User: The target is small ribosomal subunit protein bS20 from Verrucomicrobiota.

Target sequence: MPNTKSAERRMRNSERKRLRNRRVKSRLRSLKKKFLALVAAGKKDDAANALRDVTAALDKAAKTGVVHKATANRAKSRLALRLNQIA

Starting nanobody: QVQLVESGGALVQPGGSLRLSCAASGFGSRIPPLRWYRQAPGKEREWVAYIDTDFGFKSYEDSVKGRFTISRDDARNTVYLQMNSLKPEDTAVYYCAKAVYRPGGPPTLSWGQGTQVTVSS

Predicted complex (target, then binder):
């Protein structure tokens, strides 16, 4: 016998999941921007360290279902190629 | 392979605006990530701006942030540098550049011929 308290709990749980996923995607965007800024500035060692951070975050996001595995793998591959552009 | 031709350099007054163009050719389907550099007389070439192909990312050297905007037009194979609020210290030859990768060695930059920007005080 469903009631309004049960429906309200499900809506609150959905909202928490949406907020968590938004936070993960926002952190991914921030980490990607940090890496690309270091690429643009030509800071190879710092960019390599930043690539490790964004790679780890992409792997975790794929494991937890926030992004598809194929999307994460393509992003990792394309970001790694940018590291080769640093003199 | 990739060839870069800069244009649009001119003499302008302080506070003026100017748009530089970098026509790119010899690449595949999209303009690769490109950089603008500049070199004032007697100074080293310095990075000014960066635009990426895939990630919608742009970055600027601190002294030009808020005044310069880098953009791209893939249909015209051209990258632009819109320069506003120009100052005498912006006087330089401006270059468009792309990283060149070669196996077994460090990457280098491929440059255009440059375009002169002069901001008279």

Model: All structures and binding outcomes here are computed predictions, not laboratory measurements.

User: Binder D52 forms a salt bridge with target R82, and binder F55 packs against target L36, R78, L79 and R82. Should I expect D52E+F55L to leave binding intact, or change it?

Model: Change it, much for the worse, in the prediction. No reliable pose emerges. A longer acid may misalign the bridge, or leucine may underfill the patch; their effects cannot be separated.

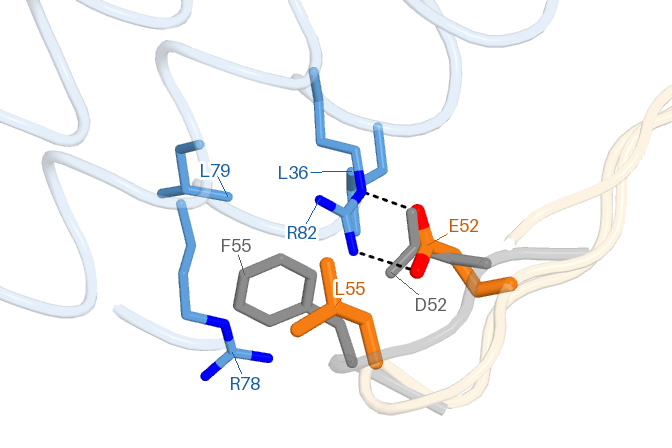
D52E+F55L near target L36, R78, L79 and R82, with old side chains gray, new ones orange and target residues blue. Here and below, any dashes link polar atoms that lie close in one sampled model; the discussion ignores those that don't recur across predictions.

User: Binder Y50 rests on target A40, and binder T53 grazes target R82. What is the expected outcome of Y50R+T53V?

Model: Probably greatly diminished binding, with no dependable pose. One possibility is that the added positive charge suits this arginine-rich surface poorly.

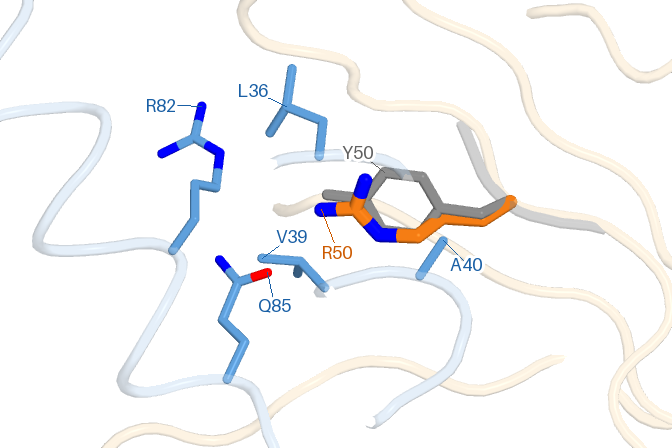
Y50R, overlaid on the parent pose, with target L36, V39, A40, R82 and Q85.

User: Binder S59 only brushes target A40. S59M: keep or toss?

Model: Toss; predicted binding worsens sharply. The nanobody has no convincing placement, so contacts cannot explain why, though this position may prefer a polar side chain.

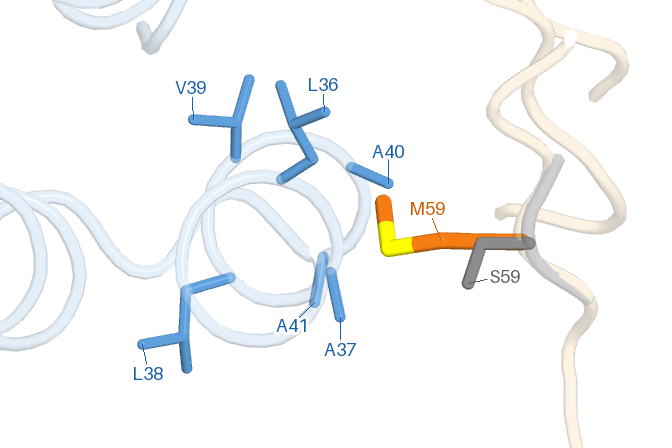
S59M, overlaid on the parent pose, with target L36 through A41.

User: Binder Y50 meets target A40, while binder F55 covers the patch around target L36 and L79. Tighter or looser after Y50F+F55Y?

Model: Much looser, as modelled, with no settled pose. One ring loses a hydroxyl and the other gains one. Burying a hydroxyl against leucines could be costly, but either replacement may be responsible.

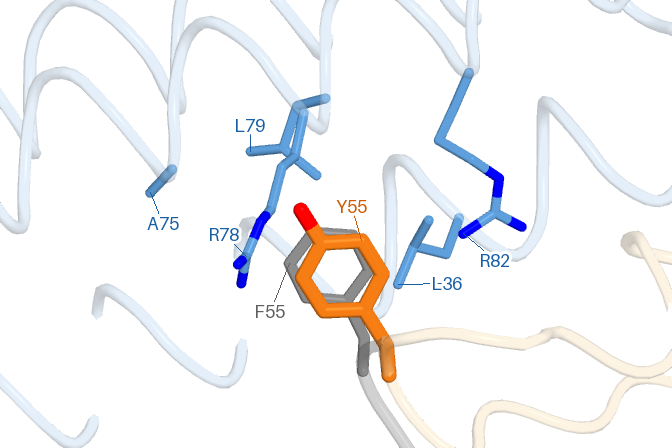
F55Y with target L36, A75, R78, L79 and R82.

User: Is F55N alone, at that same patch, expected to keep, gain or lose binding?

Model: Likely to lose a great deal. No trustworthy pose remains, presumably because small, polar asparagine cannot replace a ring lying against leucines and the hydrocarbon stems of arginines.

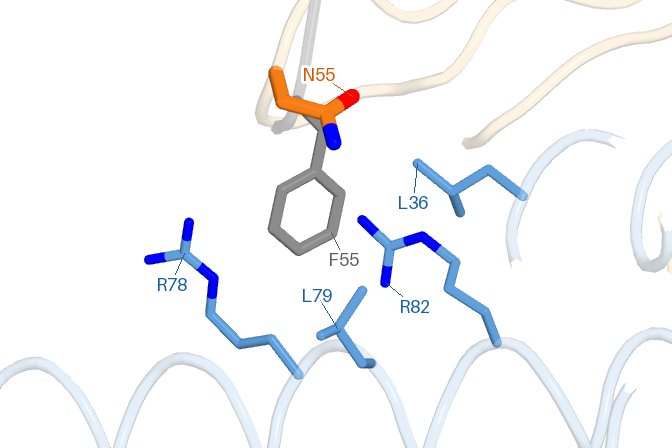
F55N, overlaid on the parent pose, with target L36, R78, L79 and R82.

User: Binder S59 skims target A40, and binder Y101 leans on target N84. Should S59E+Y101K leave binding intact, or change it?

Model: Change it, for the better, by prediction. Binder E59 packs against target A40, while binder K101 has no steady contact. The gain could come from either replacement. This design becomes the parent sequence.

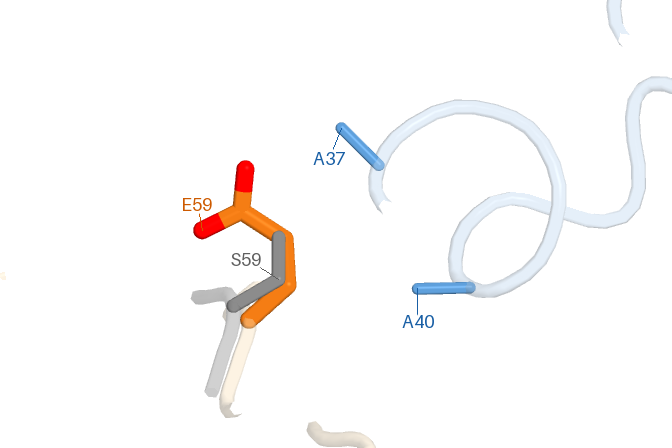
S59E with target A37 and A40.

User: In the starting design, binder P33 and A99 touch target R82 and Q85, respectively. What is the expected outcome of P33L+A99L?

Model: Probably far weaker binding. No clear pose is found. The larger leucines may crowd the target helix, or losing proline may loosen CDR1.

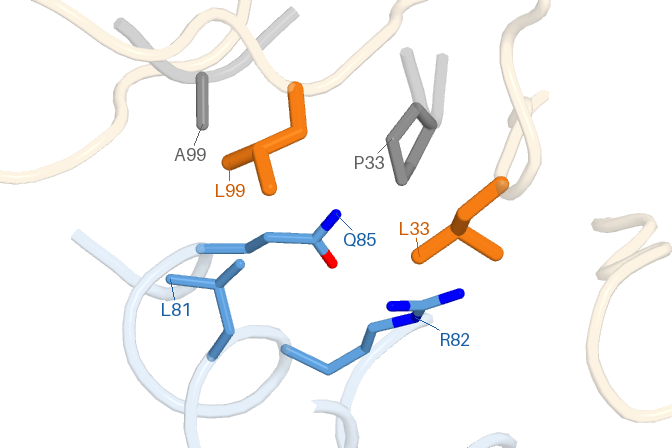
P33L+A99L with target L81, R82 and Q85.

User: Binder G56 has no steady target contact. G56D: keep or toss?

Model: Keep; predicted binding improves greatly. D56 makes no lasting contact either, but binder D54 gains a backbone hydrogen bond with target R78. Aspartate may favor a useful CDR2 turn or complement the target's positive charge. It joins the parent sequence.

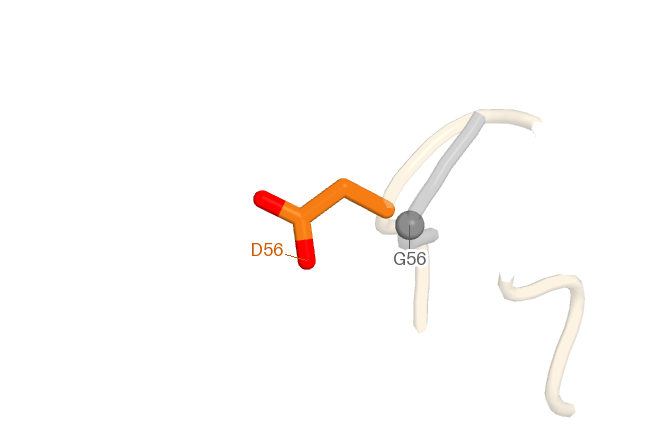
G56D, with no target residue close enough to draw.

User: Binder F57 lies against target K33, L36 and A37. Tighter or looser after F57D?

Model: Far looser, the prediction says, and without a credible pose. A short, charged side chain probably cannot cover this largely nonpolar stretch of helix.

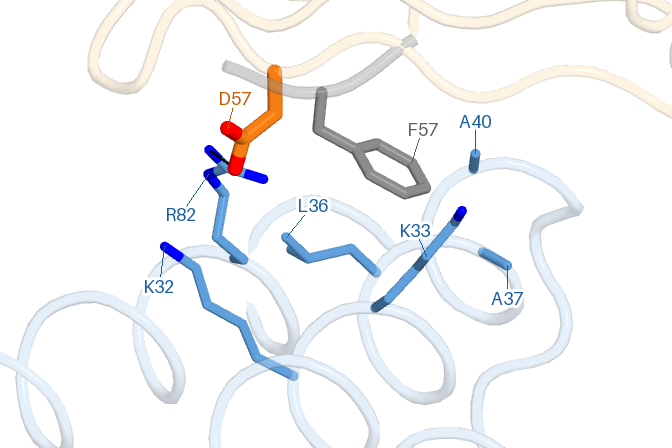
F57D with target K32, K33, L36, A37, A40 and R82.

User: Binder P32 has no stable target contact, and binder L109 rests on target A87. Is P32S+L109N expected to keep, gain or lose binding?

Model: Likely to gain binding. Binder S32 still lacks a steady partner, and binder N109 only grazes target A87, so the contacts leave the gain unexplained. Both replacements enter the parent sequence.

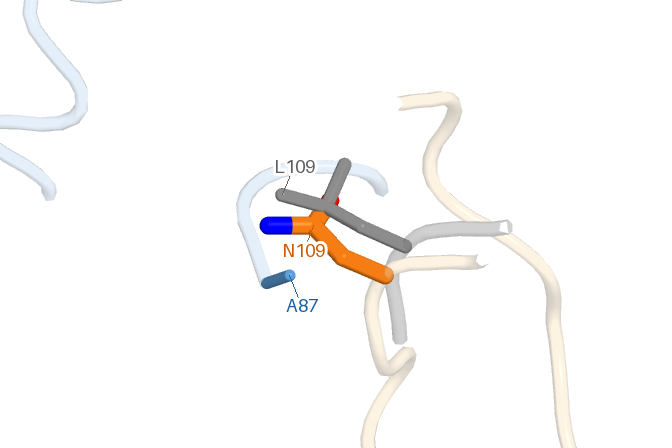
L109N with target A87.

User: Binder F55 and F57 together cover target K33, L36, A37, R78, L79 and R82. Should F55Q+F57M leave binding intact, or change it?

Model: Change it, for the worse, as computed. Q55 just brushes target R82, and M57 retains only target L36. Binder Y50 gains a hydrogen bond to target R82, but binder D54 loses its bonds to target R78 and R82. Reduced aromatic packing is the likely cost.

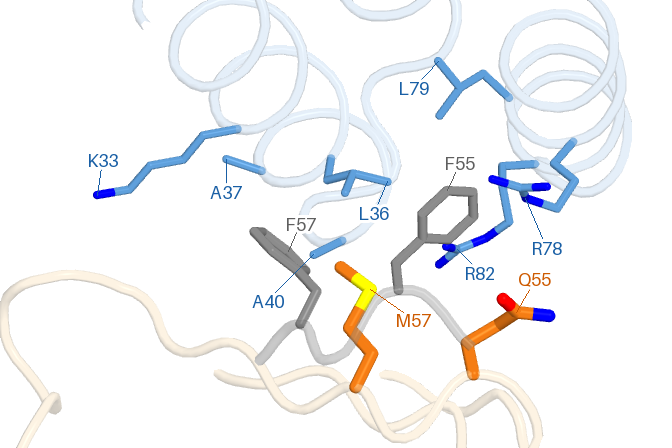
F55Q+F57M with target K33, L36, A37, A40, R78, L79 and R82.

User: Binder R35 hydrogen-bonds to the backbone of target V39 and A40, and binder F55 covers the target's leucine patch. What is the expected outcome of R35W+F55Q?

Model: Probably severely diminished binding. The pose shifts: W35 meets target V39, Q85 and I86 and bonds to the A40 backbone, while Q55 moves to target K32. Binder D54 again loses both bonds. Tryptophan's bulk may displace a nanobody already missing an anchor.

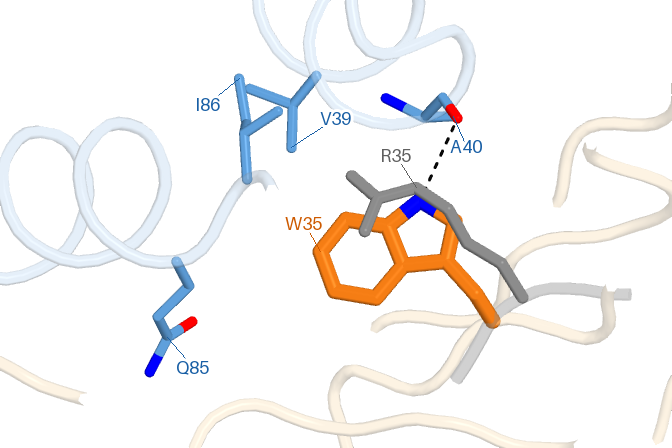
R35W with target V39, A40, Q85 and I86.

User: Binder P33 now lightly touches target R82, and binder F57 sits on target K33, L36 and A37. P33N+F57E: keep or toss?

Model: Toss; modelled binding worsens greatly. N33 has no steady contact. E57 forms a salt bridge with target R82, while binder D52 and D54 lose theirs. The new acid seems to compete for that arginine while abandoning the ring's packing.

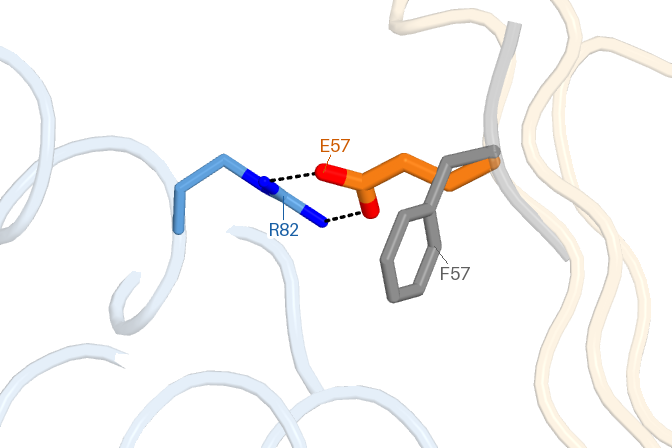
F57E with target R82, the parent binder overlaid on the new pose.

User: Binder D54 has a backbone hydrogen bond with target R78 and a salt bridge with target R82; binder T108 skims target A87. Tighter or looser after D54L+T108V?

Model: Neither, really, in the prediction. L54 packs against target R78, and V108 still skims target A87. Nonpolar packing may offset the lost polar bonds, which suggests that binder D54 is replaceable. The parent sequence stays.

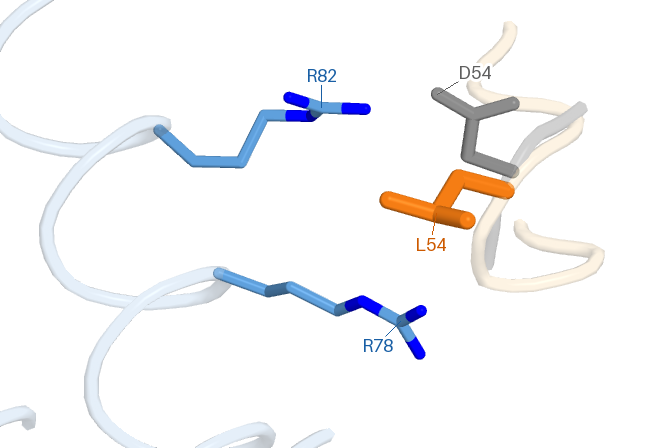
D54L with target R78 and R82.

User: Binder F55 occupies the target's leucine patch, and binder N109 grazes target A87. Is F55E+N109W expected to keep, gain or lose binding?

Model: Likely to lose binding. E55 forms salt bridges with target K32 and R78, makes a backbone hydrogen bond with K32, and touches target L36 and L79. W109 rests on target A87. These contacts may not repay the cost of putting a charge against leucines.

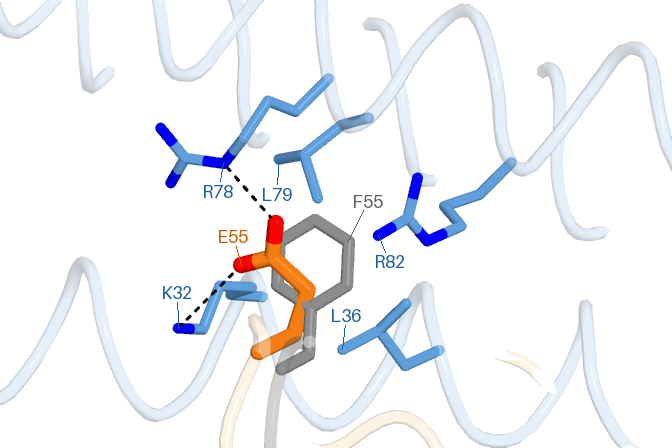
F55E with target K32, L36, R78, L79 and R82.

User: Binder E59 packs against target A37 and A40. Should E59S leave binding intact, or change it?

Model: Leave it about intact, as predicted. Serine only brushes both alanines, so glutamate's packing seems dispensable. This hints that Y101K drove the earlier paired gain, although other positions have since changed. The parent sequence retains E59.

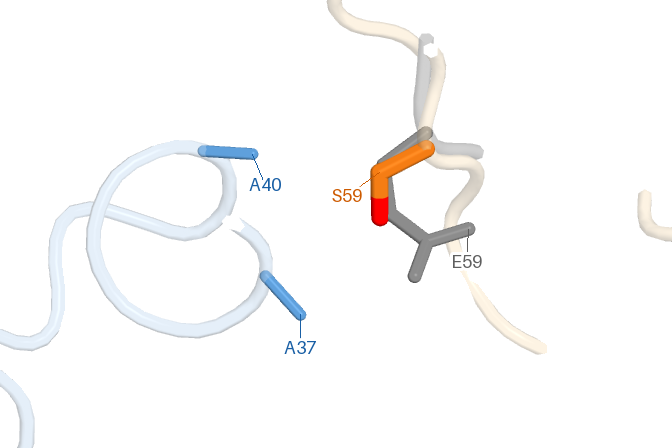
E59S with target A37 and A40.

User: Binder F55 contacts target L36, R78, L79 and R82. What is the expected outcome of F55D?

Model: Probably diminished binding. D55 keeps target L36 and forms a salt bridge with target R78, but gives up L79 and R82, and binder D54 loses its backbone hydrogen bond. Charge pairing appears a poor substitute for the ring's broad surface.

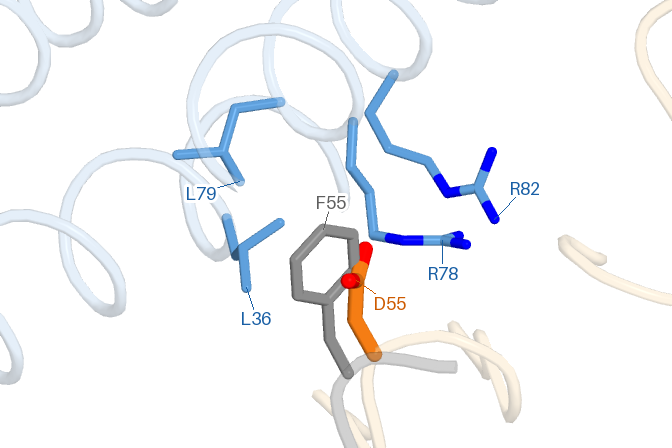
F55D with target L36, R78, L79 and R82.

User: Which design is best overall?

Model: The one carrying P32S+G56D+S59E+Y101K+L109N, which has a confidently modelled interface and far better predicted binding than the start.

Final sequence: QVQLVESGGALVQPGGSLRLSCAASGFGSRISPLRWYRQAPGKEREWVAYIDTDFDFKEYEDSVKGRFTISRDDARNTVYLQMNSLKPEDTAVYYCAKAVKRPGGPPTNSWGQGTQVTVSS

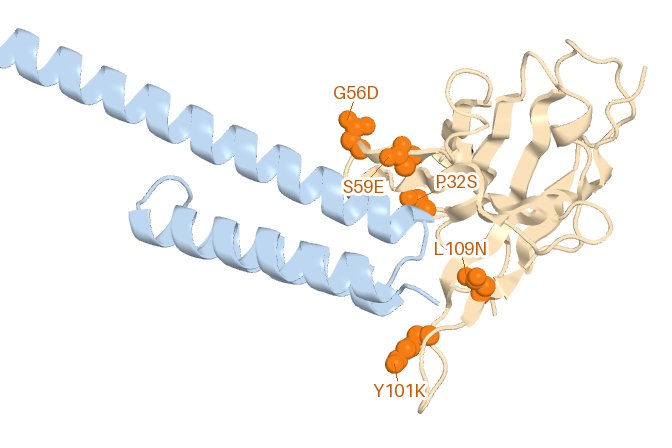
The final complex, with the target pale blue, the binder pale orange and side chains that differ from the start as orange spheres.

User: What does this target want from a binder?

Model: The predictions favor phenylalanines at binder positions 55 and 57, the first spanning target L36, R78, L79 and R82, the second covering target K33, L36 and A37. Beside them, binder D52 and D54 pair with target R82, though leucine appears tolerated at 54. Binder R35, W47 and Y50 hold the region around target A40 through backbone hydrogen bonds and aromatic packing, and binder P107 rests on target Q85.

Elsewhere on the binder, the predictions favor aspartate at 56 despite its lack of direct contact, and glutamate or serine over methionine at 59. S32, K101 and N109 are supported only through paired replacements. The predictions disfavor trading either phenylalanine for a polar or acidic residue, even when a salt bridge results. With less certainty, since each comes with another replacement, they also disfavor altering P33, R35, Y50 or D52, or enlarging A99.